User: What surface of the target, an ASCH domain-containing protein from Pseudomonadota, does this minibinder cover?
Target: MIGEKNPETDAFWKLVCEEKNIAASDYHCLTFGNPKYQDYSDHITELAIKGVKRATAHLTFDFELNNVTRRRKGDYWMILWEDLSPAVVVELVNVEECAFKDVPAEFASREGEGDGSLAFWKDTHEEYFKLQLTDWRKEWSDDLTVVLESFDVVMANPGRPV
Starting binder: DREERAIDRAMQLVAYWIFLLRHRLRHGQPPDPEDVAALEAYLAFLEQFNGEYSRRQRRLAKAAREVLREVRREERRRRRRQ

This is the structural model for those sequences.
């Protein structure tokens, strides 16, 4: 996950708060993953804008090693495009943790990538996480803890059509 | 640049479909003809910019051709079983 707040993201956040009558004072501002490890990061952001992708998952190391604040139910998250421009604001509706091996098929279906199957989810996430762990000099294990986040779309950026 | 965005979008879709087709092959699932056709169309689109490609684009084009060869092999295997 990468990104930092800037005048463009603050301007879009202000628009979202006005349009959706949100009183919240803050937002998270990050890509879903790190585009360094995934060749289709903007495509999965498009799936989220369309409501097809309604969840995402991260190793706990992604928060710890990249100094990313943990998200909680009710938080707002501005998803960024690969170029770090604002794409969409989502609201967190559930956050839980489990071992990678214990991720349920229902979560994989909610994440909505590929055919929505747990087998596809495990194939793609194991490959992605192994690339991150190699750079972090950590060993892969299917016992590693993943953070499972579910969300609803609040508002897509009208200034950047899909 | 609008053309740069179009190339980047095509590259992202190609990468996604390579993953999906590899997954189907790995799990013995039939290739979806629509996914195959879409990948071939994007390869043809990207080939219009040949010689201007980034290393990432060339890598993905090579991977796309490799997965399409594997798809054709699997289609032949499936016909022999039926």
């Amino acid at each position: 996950m990468i990104g930092e707040k800037n005048p463009e993201t603050d301007a879009f956040w202000k628009l979202v708060c006005e349009e959706k009558n949100i009183a919240a004072s803050d937002y998270h501002c990050l890509t879903f993953g790190n585009p360094k490890y995934q060749d289709y990061s903007d495509h999965i952001t498009e799936l989220a804008i369309k409501g097809v992708k309604r969840a995402t998952a991260h190793l706990t190391f992604d928060f710890e090693l990249n100094n990313v604040t943990r998200r909680r139910k009710g938080d707002y998250w501005m998803i960024l495009w690969e170029d770090l421009s604002p794409a969409v604001v989502v609201e967190l509706v559930n956050v839980e943790e489990c071992a990678f091996k214990d991720v349920p098929a229902e979560f994989a279906s909610r994440e909505g990538e590929g055919d929505g199957s747990l087998a596809f989810w495990k194939d793609t996430h194991e490959e992605y996480f192994k690339l991150q762990l190699t750079d972090w000099r950590k060993e892969w294990s299917d016992d590693l803890t993943v953070v499972l986040e579910s969300f609803d779309v609040v508002m897509a950026n009208p200034g950047r059509p899909v | 640049d609008r053309e740069e965005r179009a190339i980047d979008r095509a590259m992202q879709l190609v990468a996604y479909w390579i993953f999906l087709l590899r997954h189907r092959l790995r799990h013995g699932q039939p290739p979806d003809p629509e996914d195959v056709a879409a990948l071939e169309a994007y390869l043809a689109f990207l080939e219009q910019f040949n010689g201007e490609y980034s290393r990432r684009q060339r890598r993905l084009a090579k991977a796309a051709r490799e997965v399409l060869r594997e798809v054709r092999r699997e289609e032949r295997r499936r016909r022999r079983r039926q």

Expert: It covers two helical stretches and nearby loops, where acidic residues surround the target's Tyr40, His43 and Phe120. The binder's first helix lies across this patch, with its third helix at one edge. All structures and binding changes here are computed by a model, not measured.

User: What happens with the binder's glutamine 12 to histidine, leucine 13 to threonine and tyrosine 16 to arginine?

Expert: Predicted affinity falls sharply. In the starting design, all three sit on the first helix and contact the target's His43, with Gln12 and Tyr16 also packing against its Tyr40. The candidate has no reliable pose, and no single substitution can be blamed.

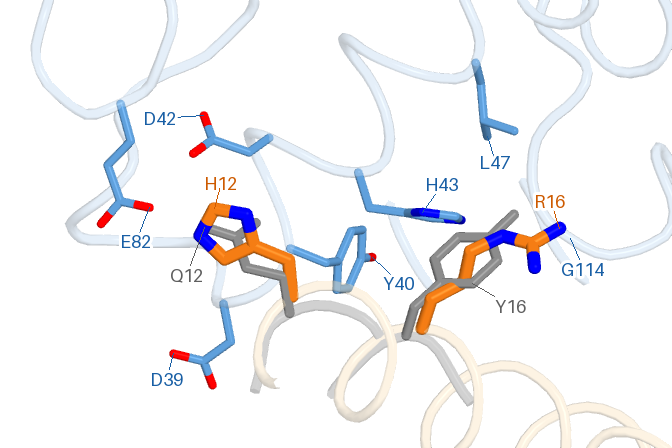
Glutamine 12 to histidine and tyrosine 16 to arginine, overlaid on the earlier pose near the target's Tyr40 and His43, with old side chains gray, new ones orange and target residues blue. Each close-up shows one of several predicted models, with close polar atoms joined by dashes; the text counts only contacts that most of the models share.

User: And arginine 9 to alanine?

Expert: That is expected to hurt badly. Arg9, on the first helix, forms a salt bridge with the target's Glu46. Alanine has neither the reach nor the charge, and the model cannot place the binder confidently, suggesting that this pair helps anchor it.

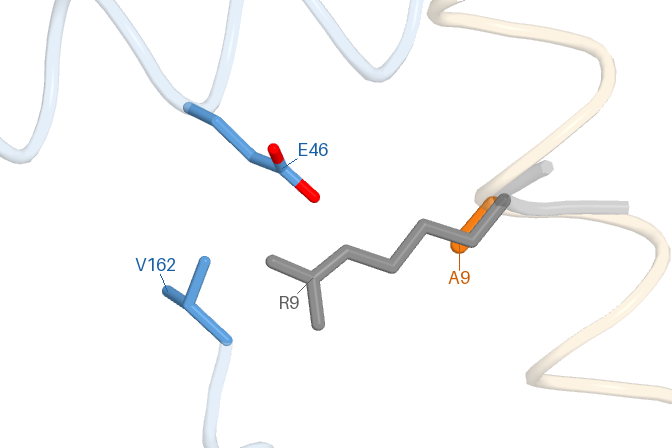
Arginine 9 to alanine, overlaid on the earlier pose by the target's Glu46 and Val162.

User: What about arginine 56 to alanine?

Expert: Predicted binding is greatly reduced. From the third helix, Arg56 pairs with the target's Asp39 and Glu82 and hydrogen-bonds to the Asp39 backbone. Alanine can do none of this, which probably explains why the pose becomes uncertain.

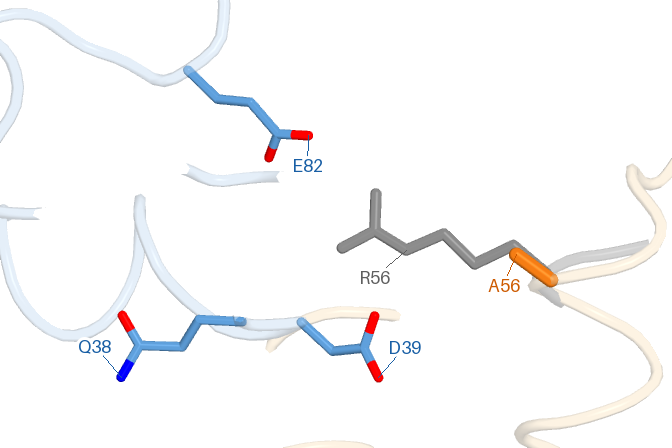
Arginine 56 to alanine, overlaid on the earlier pose by the target's Asp39 and Glu82.

User: How about arginine 9 to methionine, arginine 56 to histidine and arginine 59 to glutamine?

Expert: This candidate is far inferior by the score. It gives up the binder's salt bridges to the target's Glu46, Asp39 and Glu82, and no dependable pose emerges. Largely neutral side chains seem poor partners for those acids, though the individual effects cannot be separated.

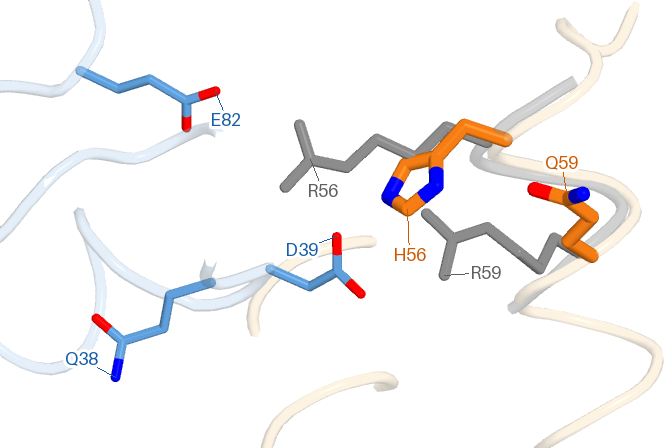
Arginine 56 to histidine and arginine 59 to glutamine, overlaid on the earlier pose by the target's Asp39 and Glu82.

User: What does glutamine 12 to tyrosine do?

Expert: It is predicted to weaken binding greatly. Gln12 hydrogen-bonds to the target's Glu82 and to its backbone from Ser41 to His43. A rigid ring probably cannot reproduce the amide's bonding, and the binder's placement is left unresolved.

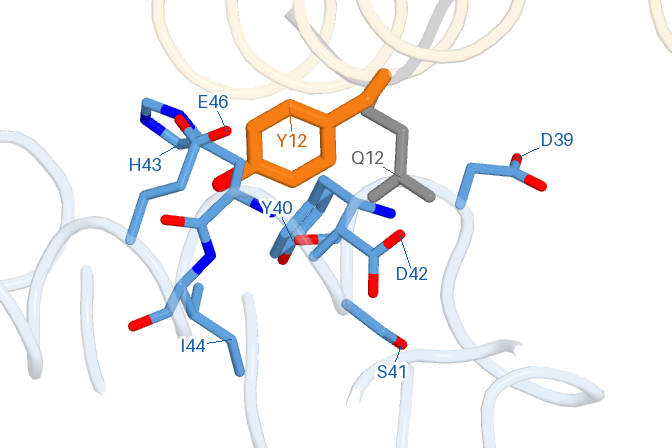
Glutamine 12 to tyrosine, overlaid on the earlier pose by the target's Ser41, Asp42 and His43.

User: And tyrosine 16 to alanine?

Expert: Predicted affinity falls steeply. Tyr16 rests against the target's Tyr40 and His43 and hydrogen-bonds to its Gly114 backbone. A methyl group would leave that space empty, and the model finds no convincing arrangement.

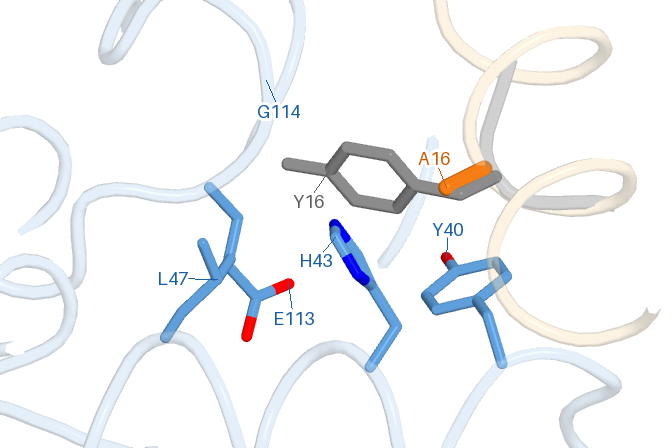
Tyrosine 16 to alanine, overlaid on the earlier pose by the target's Tyr40, His43 and Gly114.

User: What about aspartate 8 to asparagine?

Expert: Predicted binding is improved. Asp8, on the first helix, holds a negative charge near the target's Asp42 and Glu82. Asparagine is similar in size but neutral, and it hydrogen-bonds to Asp42, so a likely repulsion becomes an attraction. This candidate becomes the template, the design that further substitutions build on.

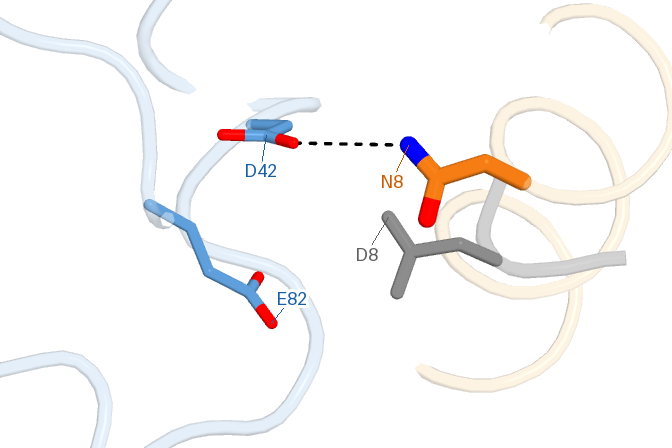
Aspartate 8 to asparagine beside the target's Asp42 and Glu82.

User: How does arginine 81 to alanine fare?

Expert: Predicted binding is essentially unchanged. Position 81, at the end of the third helix, has no lasting contact with the target either way. The template keeps arginine.

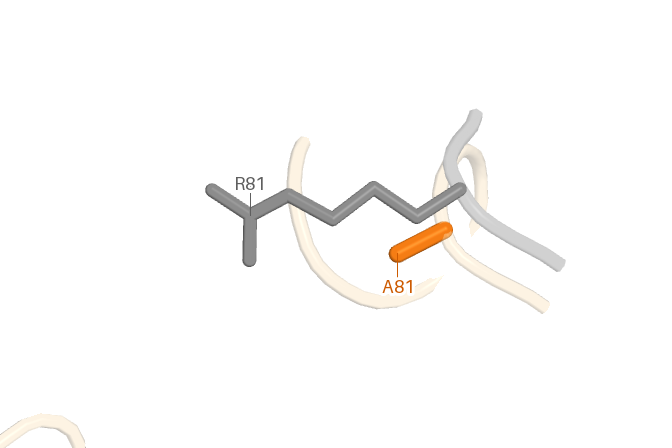
Arginine 81 to alanine, with no target residue close enough to draw.

User: And leucine 13 to glutamine?

Expert: Predicted affinity holds about level. Leu13 packs against the target's His43, which glutamine only grazes, while the binder's Arg5 comes up against the like-charged Arg160 of the target. Close packing at 13 appears dispensable, but the template keeps leucine.

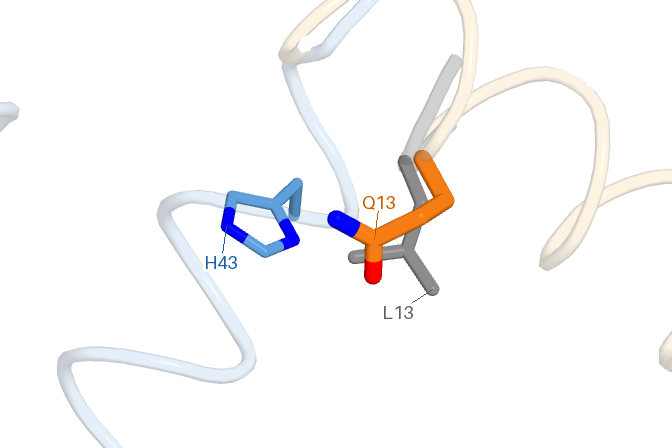
Leucine 13 to glutamine beside the target's His43.

User: What about glutamine 12 to lysine, alanine 15 to glutamine and arginine 59 to histidine?

Expert: Together they are expected to hurt severely. They replace Gln12's hydrogen-bonding amide, enlarge Ala15 where it lies against the target's Asp39 and Tyr40, and remove Arg59, a partner of Asp39. With no trustworthy pose, the cause stays open.

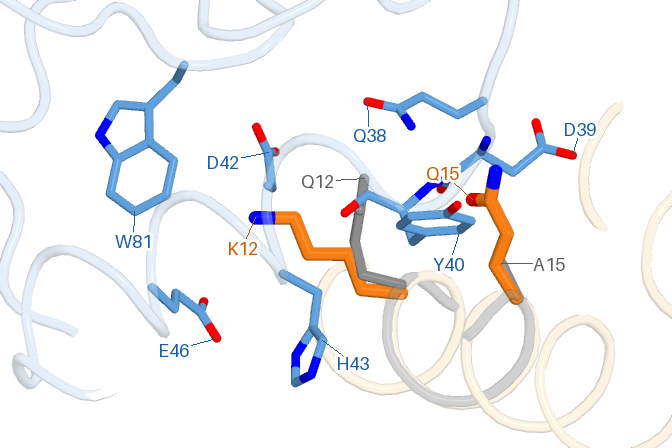
Glutamine 12 to lysine and alanine 15 to glutamine, overlaid on the earlier pose by the target's Asp39, Tyr40 and Asp42.

User: And arginine 59 to lysine alone?

Expert: It is predicted to weaken binding. Lysine keeps the charge on the third helix but fails to hold the salt bridge to the target's Asp39, perhaps because it is shorter. The binder's His27 also loses packing against the target's Asp123, so the cause may not be purely local.

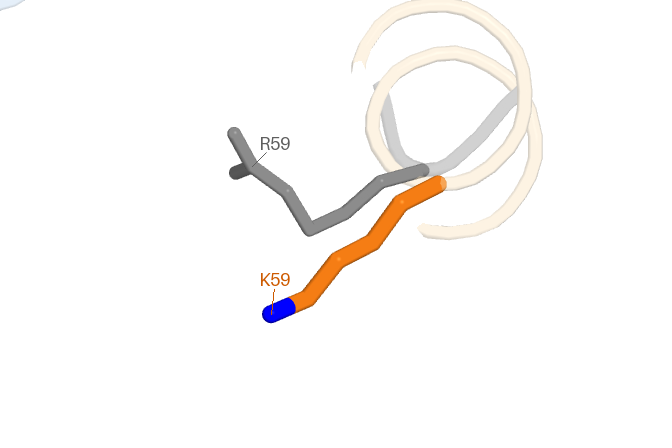
Arginine 59 to lysine, with the old binder overlaid on the new pose and no target residue close enough to draw.

User: What does phenylalanine 19 to lysine do?

Expert: Predicted affinity rises. Phe19, on the first helix, packs against the target's Tyr40 and Glu127. Lysine's hydrocarbon stem keeps the Tyr40 contact while its charged tip pairs with Glu127, apparently a better match for this mixed surface. The binder's Leu20 gains contact with the target's Asp115, though His27 loses packing on the target's Asp123. Lys19 joins the template.

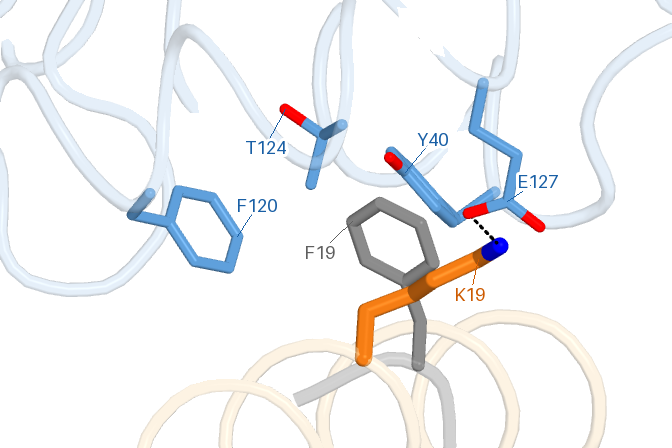
Phenylalanine 19 to lysine among the target's Tyr40, Phe120, Thr124 and Glu127.

User: How about glutamine 12 to methionine?

Expert: Predicted binding is much reduced. Methionine still packs against the target's Tyr40 and Asp42, but the hydrogen bonds to Glu82 and the target backbone vanish. Since the packing survives, the amide's polar bonds are probably what matters here.

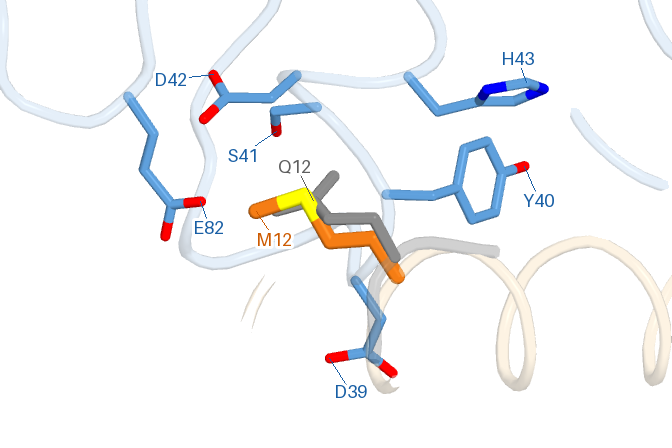
Glutamine 12 to methionine by the target's Tyr40, Asp42, His43 and Glu82.

User: And glutamine 12 to leucine, tyrosine 16 to arginine and glutamine 29 to asparagine?

Expert: By the score, this candidate is far inferior. It lacks both Gln12's amide and Tyr16's ring, and no firm pose is found. Gln29, in a loop, only brushes the target's Asp115, so the other two are likelier causes.

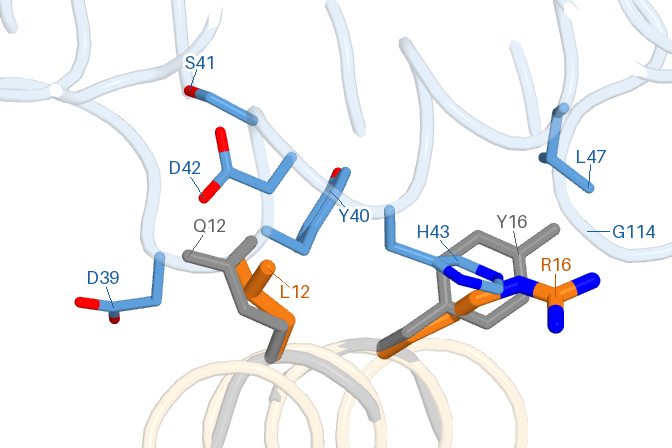
Glutamine 12 to leucine and tyrosine 16 to arginine, overlaid on the earlier pose by the target's Tyr40, His43 and Gly114.

User: What about leucine 20 to valine, alanine 41 to glutamate and arginine 59 to glutamate?

Expert: The combination is predicted to strengthen binding. Val20 keeps leucine's packing against the target's Gly114 and Phe120 but leaves its Asp115, which now forms a salt bridge with the binder's Arg24. The smaller side chain may make room for that pair, though no substitution is isolated.

Position 41, on the second helix, stays off the interface. Glu59 and Ala15 lose their contacts with the target's Asp39, so Arg59's salt bridge is evidently expendable in this setting. All three substitutions enter the template.

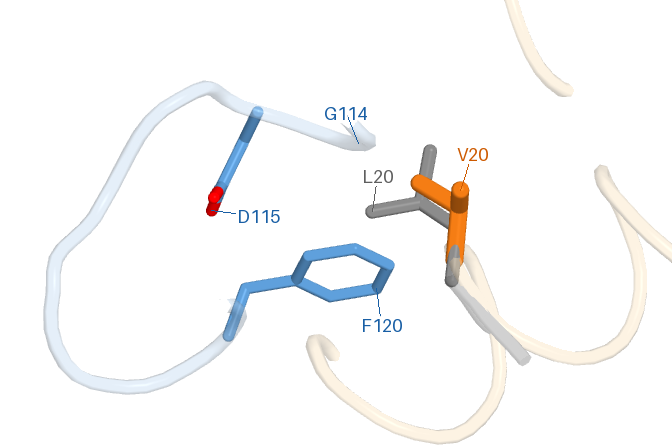
Leucine 20 to valine beside the target's Gly114, Asp115 and Phe120.

User: And arginine 5 to isoleucine, leucine 13 to arginine and tyrosine 16 to tryptophan?

Expert: Predicted affinity falls. Ile5 removes a like charge near the target's Arg160, and Arg13 trades packing on the target's His43 for a salt bridge with its Glu46. Trp16 reaches the target's Ile44, Glu113 and Phe120 but loses the Leu47 contact and the hydrogen bond to Gly114. Those losses may outweigh the gains, but the effects are entangled.

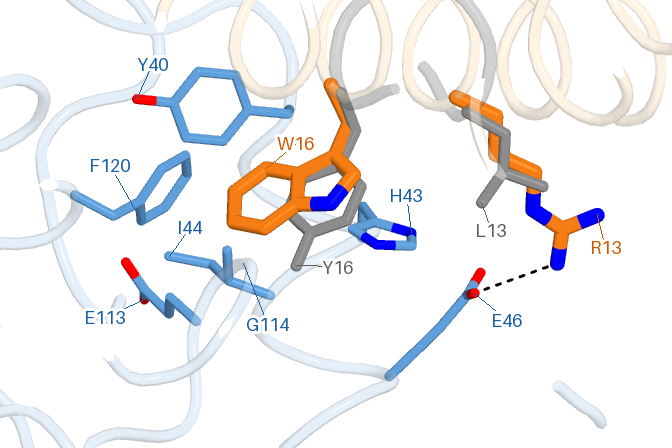
Tyrosine 16 to tryptophan and leucine 13 to arginine near the target's Tyr40, His43, Glu46 and Gly114.

User: How about histidine 27 to arginine, tyrosine 42 to glycine and glutamate 74 to aspartate?

Expert: Predicted binding stays about the same. Arg27 swaps a hydrogen bond with the target's Asp123 for a salt bridge and packs against its Ala119, with no net benefit in this combination. Binder positions 42 and 74, on the second and third helices, make no stable target contact. The template stands.

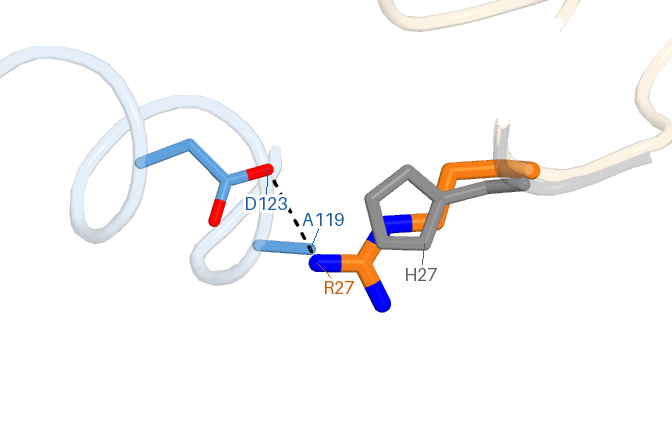
Histidine 27 to arginine beside the target's Ala119 and Asp123.

User: And valine 20 to isoleucine?

Expert: That is expected to hurt. Isoleucine packs against the target's Gly114 and Phe120 as valine does, but the binder's Arg24 loses its salt bridge to the target's Asp115. That pair is also absent with leucine, suggesting that extra bulk at 20 obstructs it.

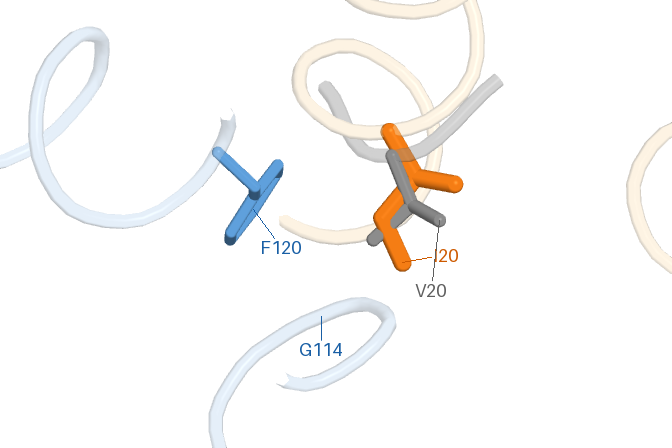
Valine 20 to isoleucine beside the target's Gly114 and Phe120.

User: Which design is best overall?

Expert: The template carrying Asn8, Lys19, Val20, Glu41 and Glu59 is far superior to the start by the score, with a confidently modelled interface.
Final binder: DREERAINRAMQLVAYWIKVLRHRLRHGQPPDPEDVAALEEYLAFLEQFNGEYSRRQRELAKAAREVLREVRREERRRRRRQ

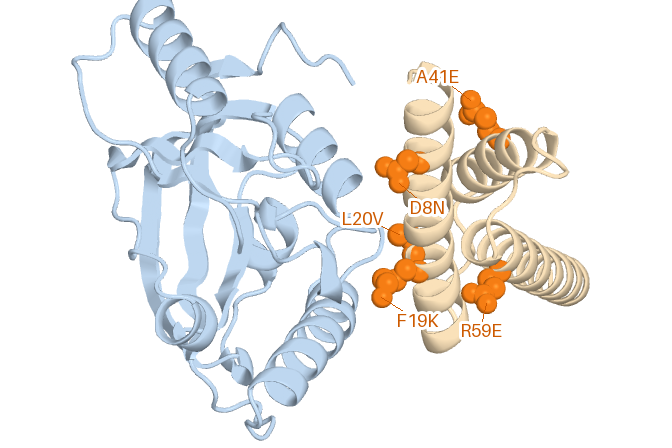
The whole final complex, with the target pale blue, the binder pale orange and side chains that differ from the start as orange spheres.

User: What does this target want from a binder?

Expert: The predictions favor glutamine at binder position 12 to hydrogen-bond with the target's backbone and Glu82, and tyrosine at 16 to pack against its Tyr40 and His43 and bond to Gly114. Around these, they favor positive side chains meeting target acids: Arg9 with Glu46, Arg56 with Asp39, Lys19 with Glu127 and Arg24 with Asp115. The binder's His23 and His27 supply hydrogen bonds to the target's Asp123.

A compact hydrophobic residue suits position 20. Neutral asparagine is favored at 8, probably mainly for removing a charge, since its hydrogen bond is absent from the final model. Position 13 tolerates a polar side chain, while the effect of changing 59 is mixed. The predictions argue against an acid at 8, extra bulk at 20, replacing Gln12 or Tyr16, and stripping the arginines from 9 or 56.